The target was a DUF1684 domain-containing protein from Polaribacter.

Target sequence: MVNAKLTKTENAPIFEMATTTDRKPLYKEYGILEFNIKGTNCTLTIYQSQAEAEDEKYKNYLFLPFTDDTSGEDSYGGGRYMDVFTTDEKPNGTIELNFNNTYNPYCAYNEKYSCPLTPRKNHLDIEIKAGVKVFKKH

Starting nanobody (VHH): EVQLVESGGGLVQTGDSLRLSCAASGSDFPFPNMAWFRQAPGKQRELVARVILEVPPQYADFAKVRFTISRDTAKQTVYLQMSSLRPEDTAVYYCAVRDDFRAYWGQGTQVTVSS

A model of the two together, with the target as the first chain:
């Protein structure tokens, strides 16, 4: 568990997120997460799918893709995802991140699925040893 | 339009079992990512169990022994079998699914475990 400061991004432009296929789903930057792990300052951009943002049932869901120094070694090379909810933000502007609950993109298991590519800026220069490990499929 | 409806919650005693159901309607069952989350009062929503494709399910540490996620394609339903329930399992339980395009959640079902 890591407490992160969430700074929301005002008026973020909608952009096409690259995927492993021709699909280009629409996202916007929701905010910037700042946190510290073992003395290392870390920053991740968190995103909101525009399909979900326009639906009252799903508008609270946020998407957090990341890579770290285990990516391509002990974990999937394309990075891992974390589900985050806007309703989990505390009044002091922080949110807890639990890296034990990360999951692989579906395309790590079956390449027929289309997966958002982790943005290059969402790389952590540390090893996140918690969470899901690399899966090998024949 | 995909709709998810959770049911099977309720008030039970410590040590009891419950099976939660999440009925999906709309289309595209089974989903490549299906999960149960829970949220206790004053706490952040947390993963309980997740299944992605045919890979063995992921469980939170508190759930590994006592809870089982499963699905029934014919009924388009995802289940969470909970056993040996404890007061700390008291929460609203949410079903979530995701395909290539987006995620969907249910409205949640309340589970209350008395001592």
């Amino acid at each position: 568990m890591v407490n992160a400061k969430l700074t929301k991004t005002e008026n973020a432009p909608i952009f096409e997120m690259a995927t492993t296929t021709d699909r280009k789903p629409l996202y916007k930057e929701y905010g910037i997460l700042e946190f510290n792990i073992k003395g290392t300052n870390c920053t991740l951009t968190i995103y909101q799918s525009q399909a979900e943002a326009e639906d009252e049932k799903y508008k609270n869901y946020l998407f957090l893709p990341f890579t770290d120094d285990t990516s391509g070694e002990d974990s999937y090379g394309g990075g891992r995802y974390m589900d985050v909810f806007t309703t989990d933000e505390k009044p002091n502007g922080t949110i807890e991140l639990n890296f034990n609950n990360t999951y692989n993109p579906y395309c790590a298991y079956n390449e027929k699925y289309s997966c958002p590519l982790t943005p290059r800026k969402n790389h952590l220069d540390i090893e996140i040893k918690a969470g899901v490990k690399v899966f090998k499929k024949h | 339009e995909v709709q998810l409806v959770e049911s099977g919650g309720g008030l039970v005693q410590t040590g009891d079992s419950l099976r939660l159901s999440c009925a999906a309607s709309g289309s595209d069952f089974p989903f490549p990512n299906m999960a149960w989350f829970r949220q206790a009062p004053g706490k952040q929503r947390e993963l309980v169990a997740r299944v992605i494709l045919e890979v063995p399910p992921q469980y939170a540490d508190f759930a590994k022994v006592r809870f089982t996620i499963s699905r029934d394609t014919a009924k388009q339903t995802v289940y969470l079998q909970m056993s040996s329930l404890r007061p700390e399992d008291t929460a609203v339980y949410y079903c979530a699914v995701r395909d290539d395009f987006r995620a969907y959640w249910g409205q949640g079902t309340q589970v209350t475990v008395s001592s």

The site spanned helices, strands and loops, mixing tyrosines (Y58, Y61, Y103, Y106, Y109, Y113) with charged residues such as R23, D55 and D83. Numbering ran sequentially along each chain, without an antibody scheme. All structures, and all gains or losses in binding, were computed rather than measured. Each design was made from the best one so far, called the template.

The first design carried D99→I/F101→T in CDR3, where D99 had grazed target Y106 and F101 had rested on target R23. In silico, it looked like a downgrade. No reliable binding geometry emerged, so the cause remained open, though the loss of an aromatic ring beside arginine may have contributed.

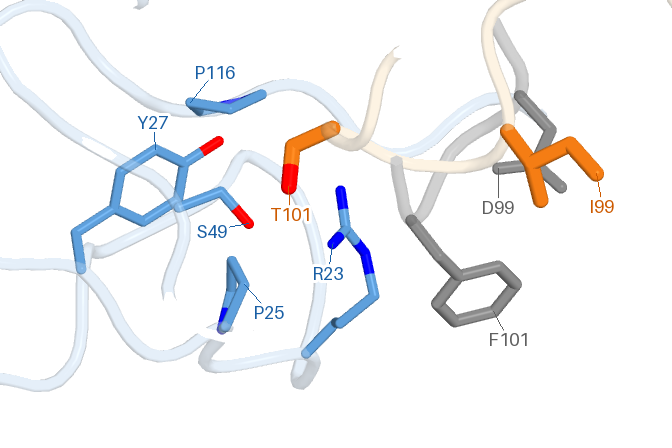
D99→I/F101→T overlaid on the template's pose near target R23, P25 and Y27, with old side chains gray, new ones orange and target residues blue. In every panel, a dashed line is a polar contact in that particular model; a bond that most other predictions lack is treated as absent in the text.

D28→T/L53→G changed a CDR1 residue with no lasting target contact and a CDR2 leucine lying against target Y109 and Y113. The variant was predicted to bind about as well as the template, which was retained. G53 only brushed target Y106, suggesting that the leucine's packing was dispensable in this pairing.

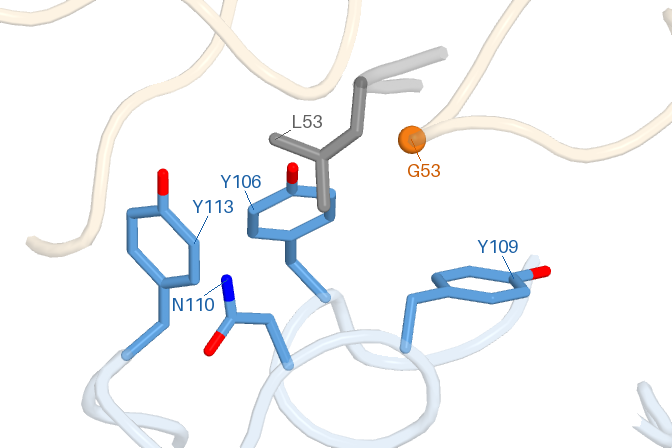
L53→G beside target Y106, Y109 and Y113.

R50→D/D100→R reversed two charges. R50 in CDR2 had formed a salt bridge with target D83 and leaned on Y103, while D100 in CDR3 had touched target S114 and hydrogen-bonded through its backbone to R23. The modelled interaction was weaker than the template's. Its geometry was uncertain, but repulsion was plausible, with an acid introduced near target D83 and an arginine near target R23.

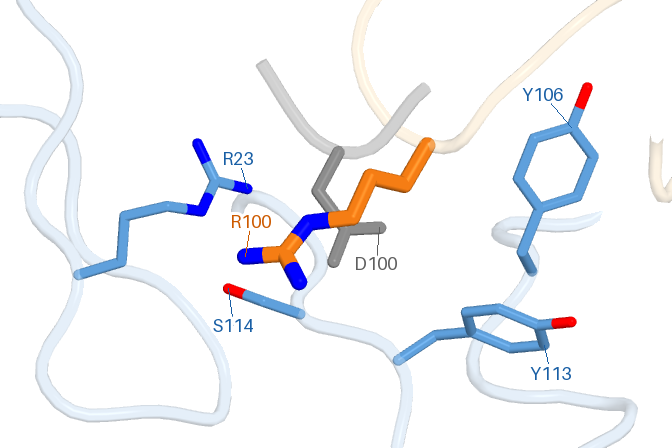
D100→R near target R23, Y113 and S114.

P32→L replaced a CDR1 proline nestled against target Y106 and Y113. Computation showed no clear difference, and the template stood. Leucine retained only the Y113 contact, while binder I52 reached target Y106, perhaps in compensation.

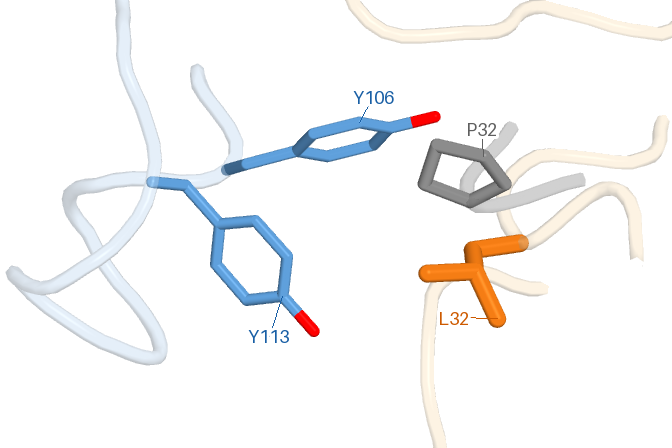
P32→L with target Y106 and Y113.

F101→L/Y104→D removed the CDR3 rings that had met target R23 and Y58, respectively. Predicted binding was neither better nor worse, and the pair was not adopted. L101 lay against target P25 and Y27. D104 stayed on target Y58, adding a hydrogen bond to it and a salt bridge to K57, which may have made up for the missing ring.

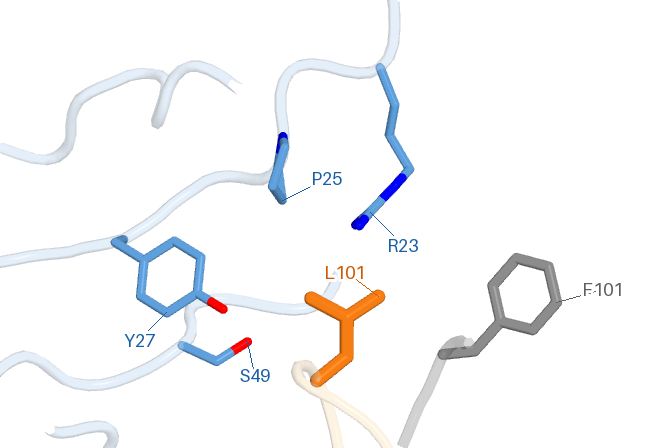
F101→L near target R23, P25 and Y27, with the template overlaid on the new pose.

P30→I/L53→I altered a CDR1 proline without a steady partner and the leucine on target Y109 and Y113. The computed interaction was weaker than the template's. The binder could not be placed with confidence, so contacts offered no explanation.

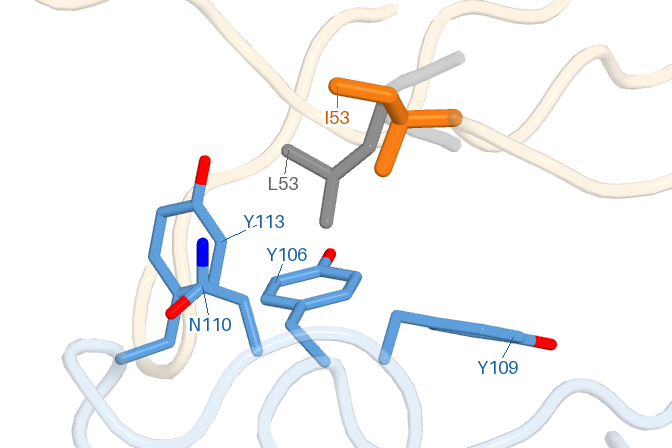
L53→I beside target Y106, Y109 and Y113.

N33→H exchanged a CDR1 asparagine that had touched target Y106. It looked like an upgrade in silico and became the template. Histidine packed against both Y103 and Y106 of the target and hydrogen-bonded to Y106, probably because a polar ring can offer tyrosines both a flat surface and a bonding partner. Elsewhere, binder R98 gained bonds to target D83 and Y103, and binder R50 to the backbone of target N101.

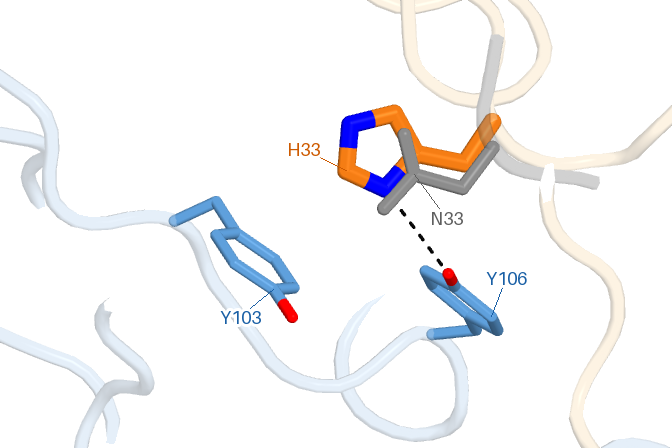
N33→H with target Y103 and Y106.

Y104→I put a branched aliphatic side chain in place of the ring against target Y58. This design was predicted to be a far worse binder than the template. No dependable pose was found, but the result suggested that hydrophobicity alone could not replace tyrosine here.

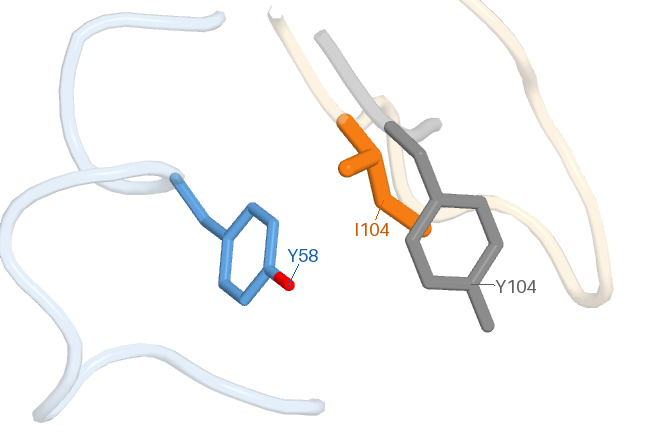
Y104→I next to target Y58.

I52→L/Y104→G removed the same ring and reshaped a CDR2 residue seated among target Y103, Y106 and Y109. The expected interaction was far weaker than the template's. The geometry was again unresolved. Losing the contact with target Y58 was a likely cause, although I52→L could have shared the blame.

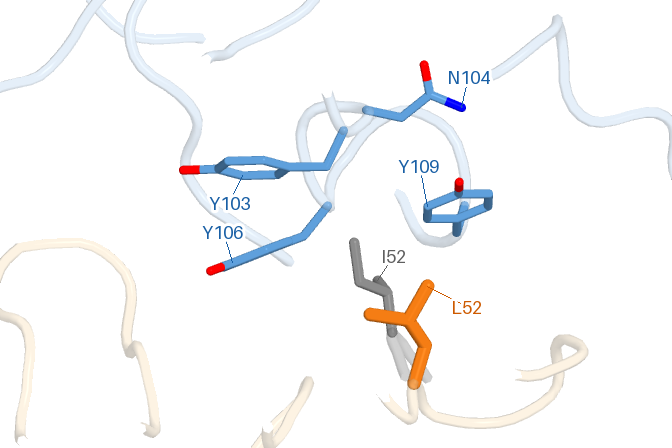
I52→L overlaid on the template's pose among target Y103, Y106 and Y109.

R102→Y replaced a CDR3 arginine that had paired with target D55 and lain along E52 and Y58. It was computed to be a downgrade. Tyrosine touched only target A51, and its neutral ring presumably suited this acidic patch less well.

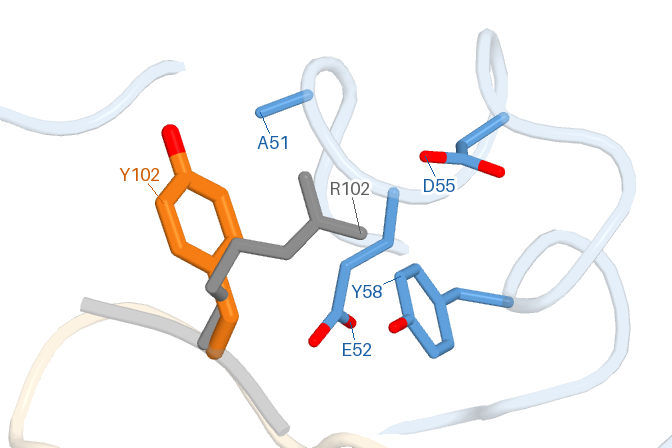
R102→Y near target A51, E52, D55 and Y58.

P32→I/R98→K changed the proline on target Y106 and Y113 and a CDR3 arginine bonded to target Y61, D83, Y103 and Y106. The design was predicted to bind better than the template and replaced it. I32 kept the proline's partners, and K98 kept the D83 salt bridge and the hydrogen bonds to Y61 and Y103. With no new partners, the contacts did not explain the gain, and neither substitution could be credited alone.

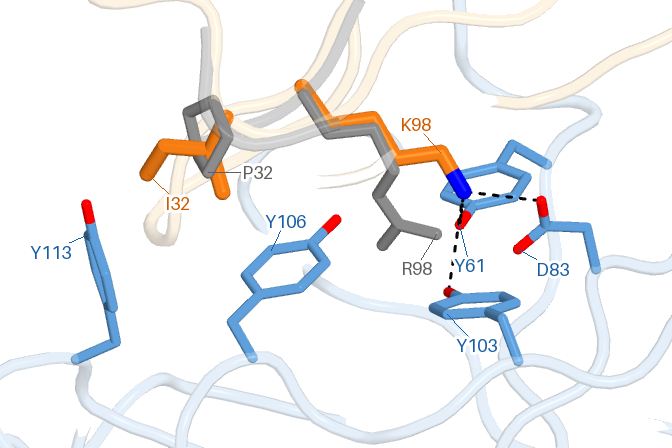
P32→I/R98→K among target Y61, D83, Y103, Y106 and Y113.

In F29→K/D100→E, the CDR1 phenylalanine had lacked a stable target contact, and the aspartate's backbone had bonded to target R23. The modelled interaction was far stronger, and both substitutions entered the template. E100 lay against target Y113 and hydrogen-bonded to the backbone of S114, while binder Q58 gained a bond to the backbone of target T102. Glutamate's longer reach may have helped, though K29, which found no steady partner, could have acted indirectly.

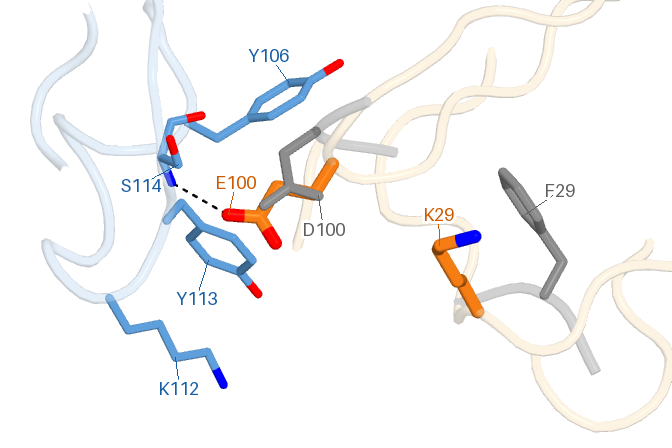
F29→K/D100→E with target Y106, K112, Y113 and S114.

R50→L/Y104→N replaced the arginine engaging target D83, N101 and Y103 and the tyrosine on target Y58. In silico, this was a large downgrade. L50 scarcely reached target Y103, and N104 only skimmed target Y58. Either the lost salt bridge or the lost ring packing could have been responsible.

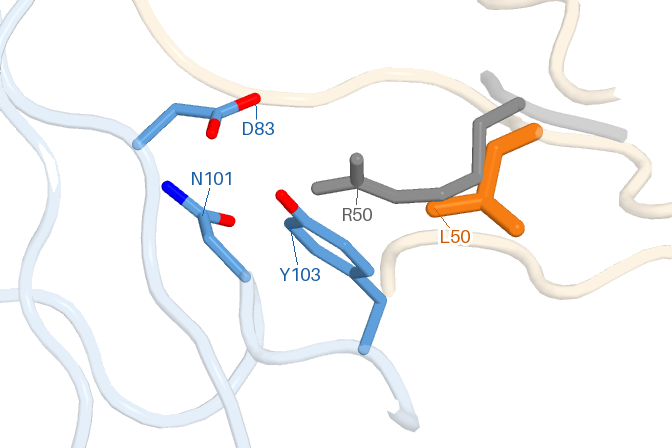
R50→L near target D83, N101 and Y103.

R50→L/L53→V combined the same arginine substitution with a shortening of the leucine on target Y109 and Y113. The variant was predicted to bind far worse than the template. L50 again made only glancing contact, and V53 made none that lasted. Since glycine had earlier been tolerated at binder position 53, losing R50 seemed the likelier cause.

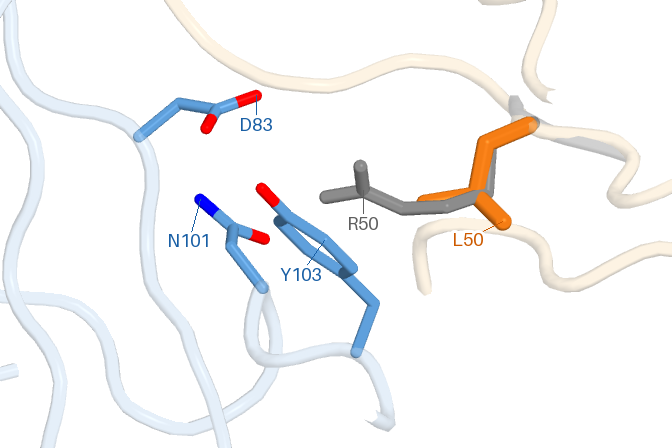
R50→L with target D83, N101 and Y103.

K98→L replaced the lysine that, in this template, formed a salt bridge with target D83 and a hydrogen bond with Y103. The computed interaction was weaker, and lysine was retained. Leucine lost both bonds, and its backbone hydrogen bond to target Y106, even with a new salt bridge from binder E100 to target R23, apparently could not compensate.

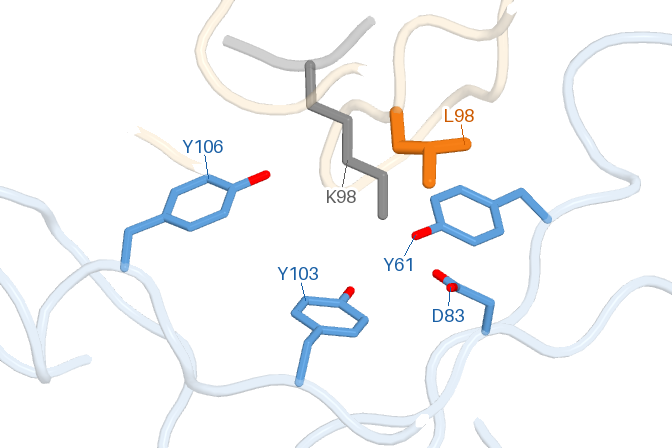
K98→L among target Y61, D83, Y103 and Y106.

The best design carried F29→K/P32→I/N33→H/R98→K/D100→E. It was predicted to bind far better than the starting nanobody, with a confidently modelled interface.

Final sequence: EVQLVESGGGLVQTGDSLRLSCAASGSDKPFIHMAWFRQAPGKQRELVARVILEVPPQYADFAKVRFTISRDTAKQTVYLQMSSLRPEDTAVYYCAVKDEFRAYWGQGTQVTVSS

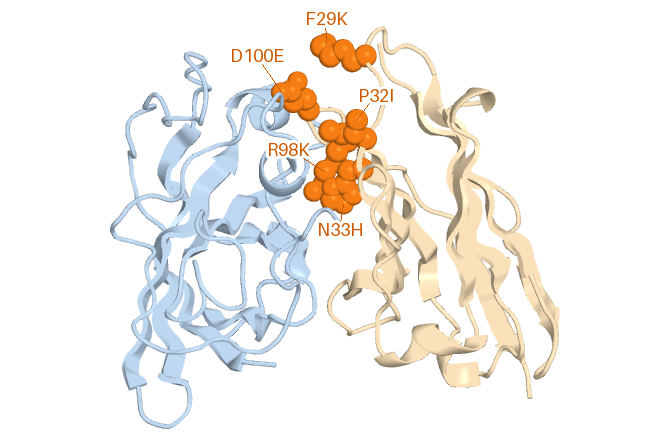
The whole final complex, with the target pale blue, the binder pale orange and side chains that differ from the start as orange spheres.

The predictions favored positive side chains at binder positions 50 and 98, facing target D83. Around the target's Y103, Y106, Y109 and Y113, they favored a hydrogen-bonding ring at binder position 33, accompanied by aliphatic packing from I32, I52 and L53. Glutamate at binder position 100, introduced together with K29, extended the interface to the backbone of target S114. Binder framework residues F37 and W105 covered target F85, though neither was varied.

At binder position 104, facing target Y58, the models favored tyrosine and tolerated aspartate, alongside F101→L, where it made polar bonds of its own. They argued against isoleucine at 104, leucine at 98 and tyrosine at 102. On the evidence of paired substitutions only, they also argued against glycine or asparagine at 104 and against giving up the positive charge of R50.